Q: What is the target?

A: It is ribosome-binding factor A from Actinomycetota, a bacterial protein that helps the small ribosomal subunit mature.

Q: Which site does the antibody Fv face? Here are the sequences, each chain numbered sequentially.

Target: MSEPNQRMRRVNSIVRAILAREVEMLDDARLNLVSITGVDTAPNLRTATVYLSALDMSGIDEVVDTLNSNTHRFQAVLGREVRMKYTPVLTFEADPAVISAERIERLLRDLGEEE

Starting design: VH: EVQLQQSGPELVKPGASVKMSCKASGYTFTLSYMHWVKQKPGQGLEWIGYILPGDGNTKYNEKFKGKATLTSDKSSSTAYMELSSLTSEDSAVYYCARRLTLAYWGQGTLVTVSA VL: DIVMTQSPATLSVTPGDRVSLSCRASQSVYQALHWYRQKSHESPRLLIKYANKLLSGIPSRFSGSGSGSDFTLSINSVEPEDVGVYYCQNNPNMLLTFGSGTKLEIK

Predicted structure:
């Protein structure tokens, strides 16, 4: 077991804050009520995974696709606003913990509501 | 399960217009992009454009601006594409596909432009 | 505009061969590269998204690699059912571009 060092927690927090602001600035109705639930930046600063949730998880896959189509914008902002050795390649993903819980709840609801 | 059911084949004269449909089910129609793709017989795939049915926003491949018009009807969960001023170059199979990664495809609509 | 170059245009193989299909972008698309197979008289089918994420239901003999501008789809032991045309596709800025395709044939 290991936990992120102080430096990496700070990097993840800064990246999260900048990305949250930039996601809000995208004018896409499907991004309403989307939350970044975590950022995992590799210690070498070359890659980072950004985890997402949304109020309505049924559309989360398209949100993930949309954000991954815009990585150049997010990387440009990171490069401009954060003093890091490298600007990481970003990958957005649906938060797996949220996906698991929502998937179980949805399957149970669908079974109970199939009429 | 996601299903995209496209309208049947069309035989049309040069200079005419044609409007084809793509009826969607199994997901929230308004929250996912619907794309259209052209494939001439024996040839590769060309992206035409997309529509987001929730707000009607479209984006077109520059090659197809003025040729294709994308619309949708939220109440019937149906996306439409109209092709205008048809020529023999428009003879192709046209697919609808859901999501930016084009994970779900309709069966295709064959358009034949014959003098 | 991003130009997608696929090679080879046609690949003739014997069942059991290991094959690699190349897709090169004219500029970086990061990880936004997806692979499709189209069998004769069928709609295209998504095999791999984001360079290396294999879709559910696709046999494990398929894999993808690469990032930036150079990408490879590999089949570690070709089966007769793998015949078809393989396309790569990218979508930066929500603009979709397909490669010209690689036709995979059995000798």
């Amino acid at each position: 077991m290991s936990e992120p060092n102080q430096r990496m927690r700070r990097v993840n927090s800064i990246v999260r804050a900048i990305l949250a602001r930039e996601v809000e600035m995208l004018d896409d109705a499907r991004l309403n009520l989307v939350s970044i639930t975590g950022v995992d930046t590799a210690p070498n600063l070359r890659t980072a995974t950004v985890y997402l949730s949304a109020l309505d998880m049924s559309g989360i896959d398209e949100v993930v696709d949309t954000l991954n189509s815009n990585t150049h914008r997010f990387q440009a902002v990171l490069g401009r606003e954060v003093r890091m050795k490298y600007t990481p390649v970003l990958t957005f993903e649906a938060d797996p913990a949220v996906i698991s819980a929502e998937r179980i709840e949805r399957l149970l609801r669908d079974l109970g509501e199939e009429e | 399960e996601v299903q995209l059911q496209q309208s049947g084949p069309e035989l049309v004269k040069p200079g005419a217009s044609v409007k084809m449909s793509c009826k969607a089910s199994g997901y929230t129609f308004t929250l996912s992009y619907m794309h259209w793709v052209k494939q001439k017989p024996g040839q590769g795939l060309e992206w035409i454009g997309y529509i987001l049915p929730g707000d009607g926003n479209t984006k077109y491949n520059e090659k197809f601006k003025g040729k294709a018009t994308l619309t949708s009807d939220k109440s019937s969960s149906t996306a439409y594409m109209e092709l205008s001023s048809l020529t023999s170059e428009d003879s192709a199979v046209y697919y609808c596909a859901r999501r930016l990664t084009l994970a779900y495809w309709g069966q295709g609509t064959l358009v034949t432009v014959s003098a | 505009d991003i130009v997608m170059t696929q090679s080879p245009a046609t690949l003739s193989v014997t069942p059991g061969d290991r094959v690699s299909l190349s897709c090169r972008a004219s500029q970086s698309v990061y990880q936004a590269l997806h692979w499709y197979r189209q069998k004769s008289h069928e709609s295209p089918r998504l095999l791999i998204k984001y360079a290396n994420k294999l879709l559910s239901g696709i046999p494990s003999r398929f894999s993808g690699s690469g990032s930036g501008s150079d990408f490879t789809l590999s089949i570690n032991s070709v089966e007769p059912e793998d015949v078809g045309v393989y396309y790569c596709q990218n979508n930066p800025n929500m603009l979709l571009t397909f490669g010209s395709g690689t036709k995979l044939e059995i000798k």

A: The site is mainly a helical stretch of the target from Asp61 to Gln75, acidic at one end and mostly neutral and polar further along. Loop residues such as Arg30 and strand residues such as Glu93 flank it. All structures and binding effects here are computed estimates that experiments would have to confirm. Each design is compared with the baseline, the best one so far.

Q: What does heavy R99W, in CDR-H3, do?

A: It is expected to hurt badly. Heavy Arg99 forms salt bridges with the target's Asp61 and Asp65 and rests against Glu62. Tryptophan brings bulk without positive charge, probably a poor match for this acidic patch, and the complex cannot be modelled reliably. Arginine stays.

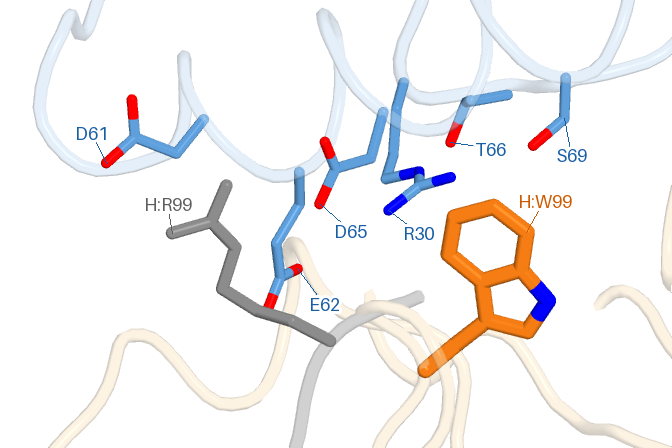
Heavy R99W near the target's Asp61, Glu62 and Asp65, with the old side chain gray, the new one orange and target residues blue. Each close-up shows one of several predicted models, with close polar atoms joined by dashes; only those that persist from model to model count as bonds in the text.

Q: And heavy T28L, in CDR-H1?

A: This design is predicted to bind more weakly. Heavy Thr28 only grazes the target's Ser58, and with leucine the antibody's placement becomes uncertain. A small polar side chain may suit this edge better, though so faint a contact explains little. Threonine is kept.

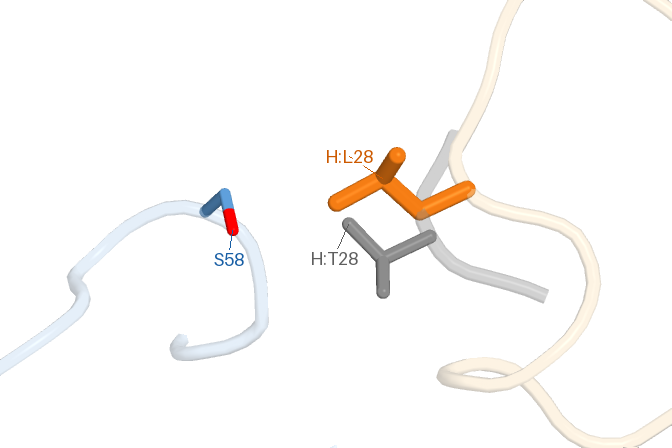
Heavy T28L beside the target's Ser58.

Q: How does heavy L52Y, in CDR-H2, fare?

A: It is expected to help, and becomes the baseline. Both leucine and tyrosine lie against the target's Arg30, but an aromatic ring may offer the flat, charged end of arginine a better surface. The gain comes even though hydrogen bonds drop out from heavy Tyr33 to target Asp28, and from the light Asn91 and Asn93 backbone to target Ser69.

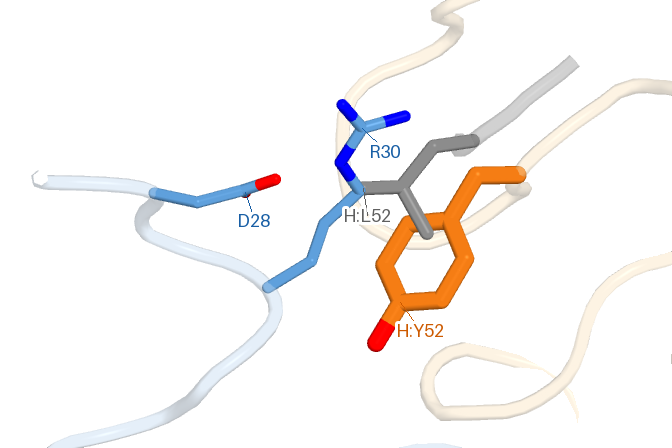
Heavy L52Y with the target's Asp28 and Arg30.

Q: What about heavy L100R, in CDR-H3?

A: Much weaker binding is predicted, so leucine remains. Heavy Leu100 sits against the target's Asp65 and Thr66, while its backbone hydrogen-bonds to Glu62. Arginine gives no dependable model of the complex. Despite the nearby acids, it may be too long for the space or too close to the target's Arg30.

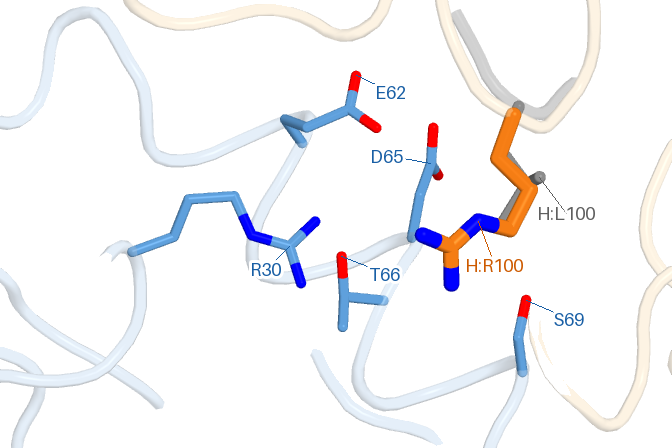
Heavy L100R among the target's Arg30, Glu62, Asp65 and Thr66.

Q: What happens with light Y50N, in CDR-L2?

A: Predicted binding is about the same, and the baseline stands. Light Tyr50 hydrogen-bonds to the target's Asp65 and leans on Asn68, whereas the shorter asparagine only brushes Asn68. New hydrogen bonds may compensate, from heavy Thr101 to target Asp65 and from the light Asn91 and Asn93 backbone to target Ser69.

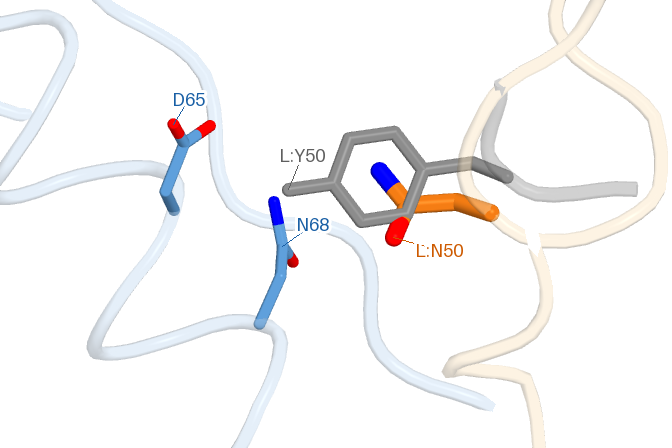
Light Y50N next to the target's Asp65 and Asn68.

Q: And light N91Y, in CDR-L3?

A: A large loss of affinity is expected, and the mutation is dropped. Light Asn91 makes only slight contact with the target's Ser69, yet tyrosine leaves the binding arrangement unresolved. Perhaps a ring cannot fit this close to the helix.

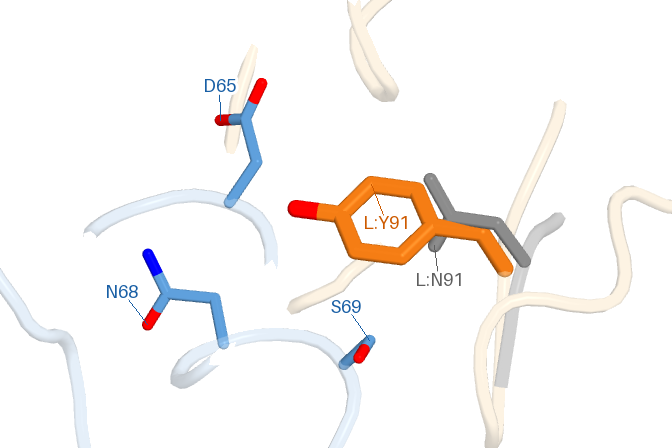
Light N91Y facing the target's Asp65, Asn68 and Ser69.

Q: What does light P92Y do, one position along?

A: The design is predicted to bind more tightly, so it is the new baseline. Proline hardly reaches the target's Ser69, while tyrosine settles against His72, plausibly a good partner for another ring. Light Asn93 also comes to rest on that histidine, and heavy Thr101 gains a hydrogen bond to target Asp65. Replacing proline may let the loop adjust as well.

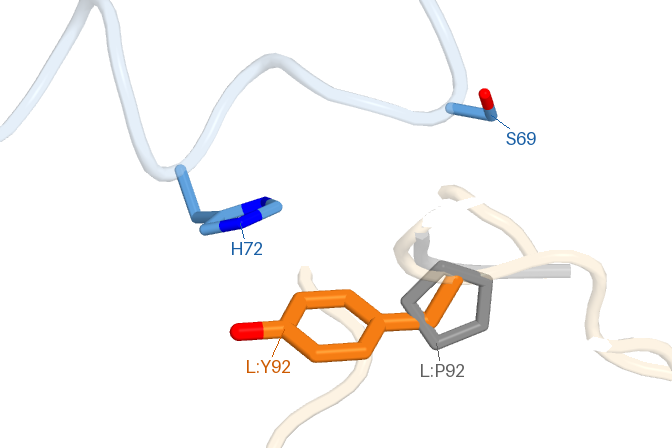
Light P92Y with the target's Ser69 and His72.

Q: How does heavy L100I compare?

A: It is expected to hurt severely, and leucine is retained. Isoleucine keeps the backbone hydrogen bond to the target's Glu62 and lies against Glu62, Asp65 and Thr66. However, heavy Arg99 loses its salt bridge to target Asp61, and heavy Asn57 its hydrogen bond to target Arg30. Branching nearer the backbone may shift the loop, although the contacts do not fully explain so large a loss.

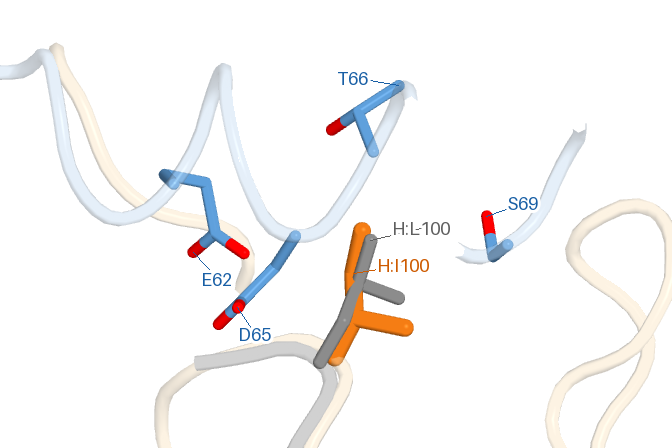
Heavy L100I near the target's Glu62, Asp65 and Thr66.

Q: What about light Y92F?

A: No real change is predicted, and tyrosine stays. Phenylalanine meets the target's His72 as tyrosine does, suggesting the hydroxyl is dispensable. The hydrogen bond from heavy Thr101 to target Asp65 disappears at no evident cost.

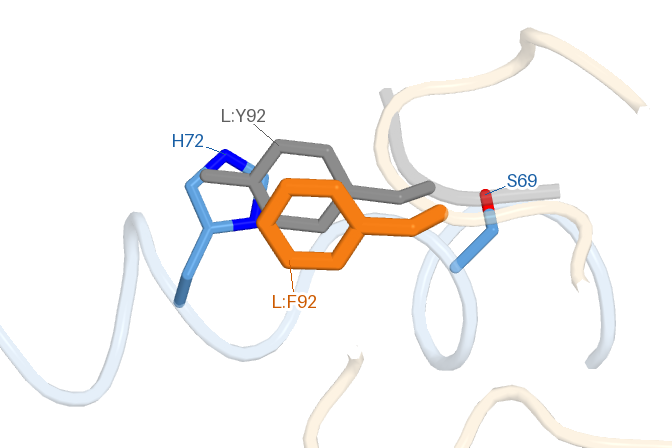
Light Y92F beside the target's Ser69 and His72.

Q: And heavy L100W?

A: This design is predicted to bind far more weakly and is set aside. Leucine's contacts with the target's Glu62, Asp65 and Thr66 give way to a complex too uncertain to interpret. Together with arginine and isoleucine, tryptophan suggests a space that is selective about shape, where hydrophobicity alone is insufficient.

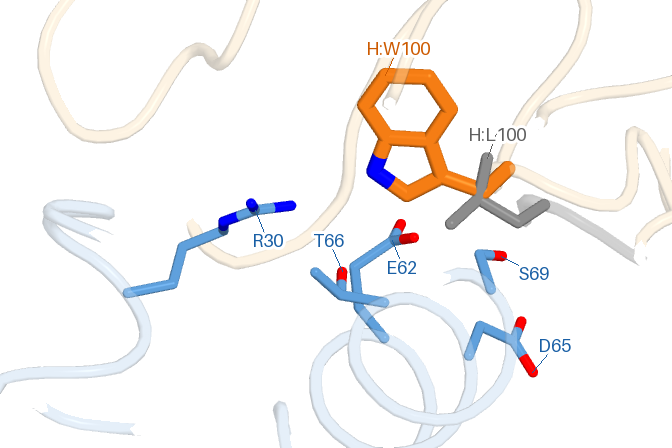
Heavy L100W amid the target's Arg30, Glu62, Asp65 and Thr66.

Q: How does light Y50R turn out?

A: It is expected to make little difference, so the baseline holds. Arginine keeps the contact with the target's Asn68 and trades tyrosine's hydrogen bond to Asp65 for bonds to the backbone of Asn68 and Leu90. Heavy Asn57 loses its bond to target Arg30. This position seems to accept quite different side chains that can hydrogen-bond.

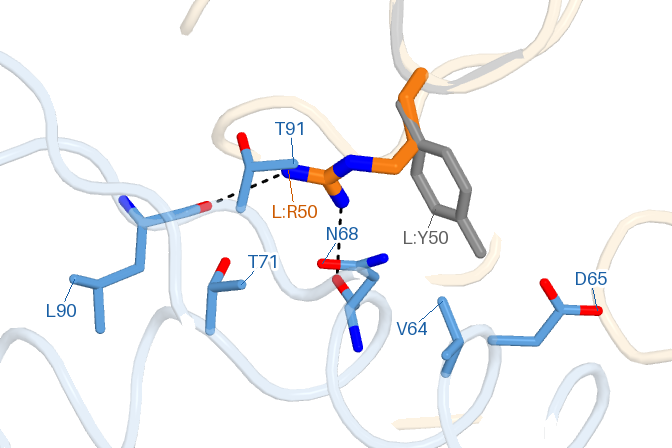
Light Y50R with the target's Asp65, Asn68 and Leu90.

Q: What does light N91Q do?

A: Weaker binding is predicted, and asparagine stays. Where asparagine just skims the target's Ser69, glutamine hydrogen-bonds to it and to the backbone of Asp65, and light Lys53 gains a salt bridge with target Glu93. But heavy Thr28 and Thr101 lose their bonds to target Ser58 and Asp65, respectively. The longer side chain may improve its own contacts while displacing the heavy chain.

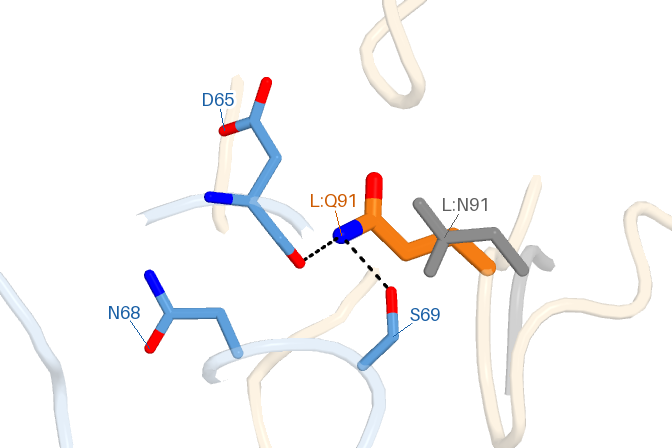
Light N91Q near the target's Asp65, Asn68 and Ser69.

Q: What about heavy Y33S, in CDR-H1, together with light M94E, in CDR-L3?

A: The pair is expected to help and is carried forward. Light Met94 rests on the target's Thr66, whereas glutamate forms a salt bridge with Arg30 and a hydrogen bond to Asn70. Heavy Ser33 gives up tyrosine's contacts with target Arg30, keeps the backbone bond to Glu62 and adds one through its side chain.

Elsewhere, heavy Tyr50 bonds to target Arg30, heavy Tyr52 reaches Glu62, and light Lys53 pairs with Glu93. Heavy Ser32 and Arg99 lose contacts with target Glu62, and heavy Asn57 with Arg30. Removing the ring may free that arginine for the glutamate, but neither mutation can be credited alone.

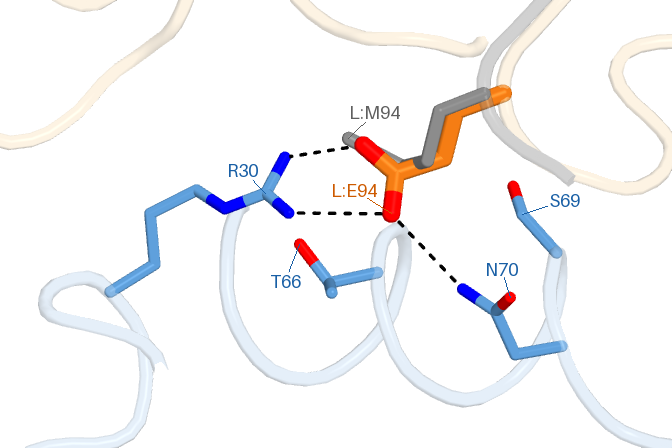
Light M94E with the target's Arg30, Thr66, Ser69 and Asn70.

Q: And light Y92I?

A: Predicted affinity hardly moves, so tyrosine is kept. Isoleucine replaces the ring's contact with the target's His72 with faint touches on Asn68, Ser69, Thr71 and His72, and heavy Thr28 loses its bond to target Ser58. A ring therefore seems unnecessary here, and the earlier gain may owe something to removing proline.

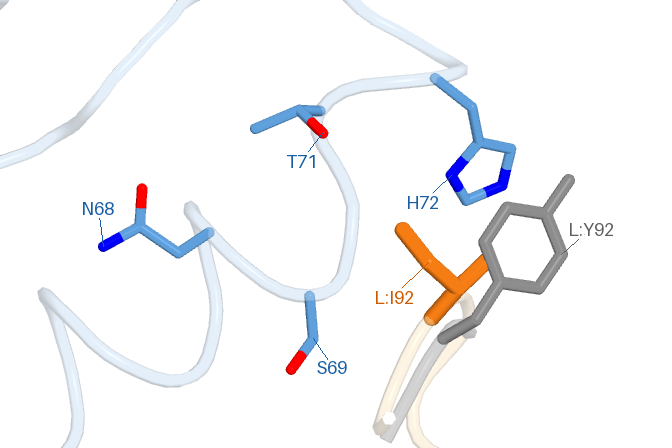
Light Y92I near the target's Asn68, Ser69, Thr71 and His72.

Q: How does heavy S33N fare?

A: It is expected neither to help nor to hurt, and serine remains. Asparagine preserves the backbone and side-chain bonds to the target's Glu62 and fits against it more closely. Heavy Ser32 and Leu100 gain bonds to that glutamate, while heavy Tyr52 shifts from it to target Ala29 and light Asn91 loses its bonds to target Ser69. Either small polar residue appears to serve.

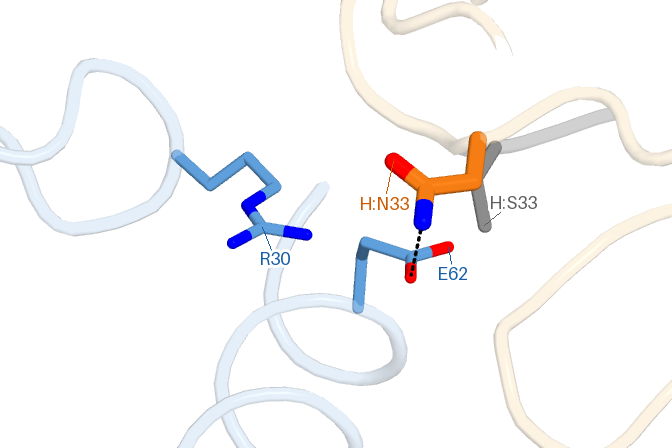
Heavy S33N beside the target's Arg30 and Glu62.

Q: What happens with heavy L100K plus light N91T?

A: The combination is predicted to bind more weakly and is not adopted. Lysine keeps leucine's contact with the target's Asp65 and adds a salt bridge to Glu62, but places positive charge near Arg30. Threonine retains the backbone bond to target Ser69 and loses the side-chain bond that asparagine makes in this baseline. The repulsion, the missing bond or both could be responsible.

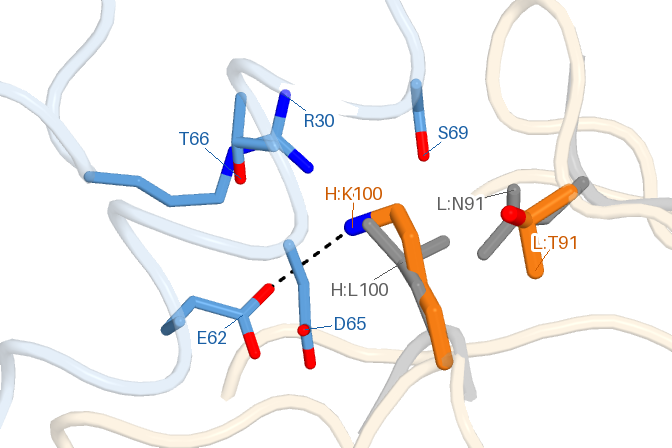
Heavy L100K and light N91T with the target's Arg30, Glu62, Asp65 and Ser69.

Q: And light Y92N/E94I?

A: These are expected to hurt, leaving the baseline unchanged. Asparagine only skims the target's Ser69 and His72, where tyrosine sits against the histidine. Isoleucine cannot make glutamate's salt bridge to target Arg30 or its hydrogen bond to Asn70. Losing the charge pair is a plausible cause, but the two effects are not separated.

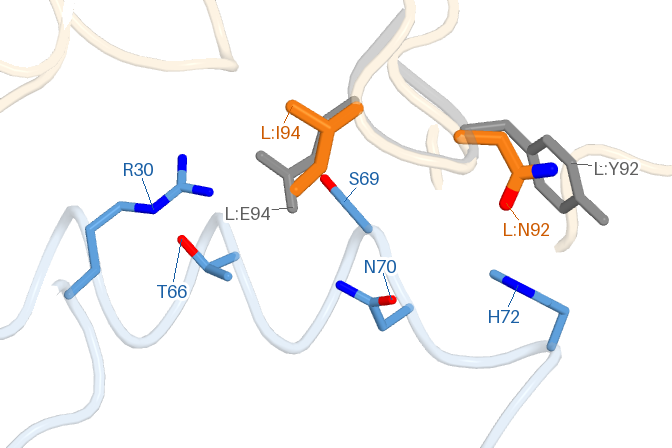
Light Y92N/E94I near the target's Arg30, Asn70 and His72.

Q: Which design is best overall?

A: The one with heavy Y33S/L52Y and light P92Y/M94E. It is predicted to bind far more tightly than the starting design, with a confidently modelled interface.

Final design: VH: EVQLQQSGPELVKPGASVKMSCKASGYTFTLSSMHWVKQKPGQGLEWIGYIYPGDGNTKYNEKFKGKATLTSDKSSSTAYMELSSLTSEDSAVYYCARRLTLAYWGQGTLVTVSA VL: DIVMTQSPATLSVTPGDRVSLSCRASQSVYQALHWYRQKSHESPRLLIKYANKLLSGIPSRFSGSGSGSDFTLSINSVEPEDVGVYYCQNNYNELLTFGSGTKLEIK

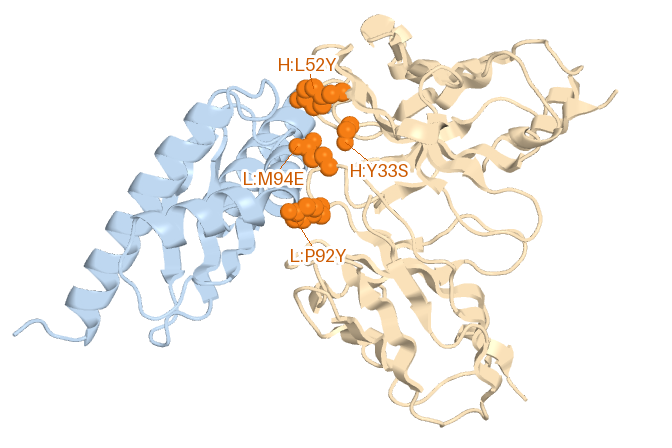
The final complex, with the target pale blue, the binder pale orange and side chains that differ from the start as orange spheres.

Q: What does this target want from a binder?

A: The predictions favor arginine at heavy 99 against the target's Asp61 and Asp65, supported by heavy Arg98, and leucine specifically at heavy 100. Around the target's Arg30 and Glu62, they favor tyrosine at heavy 52, plus a small polar residue at heavy 33 combined with glutamate at light 94. Asparagine is preferred at light 91, facing target Ser69. Light 92, beside target His72, accepts tyrosine, phenylalanine or isoleucine, and light 50 tolerates tyrosine, asparagine or arginine.

The predictions argue against tryptophan at heavy 99, leucine at heavy 28, larger residues at light 91, and replacing heavy Leu100, even with isoleucine. They also favor keeping added positive charge away from the target's Arg30, and judging each new contact alongside what it displaces elsewhere.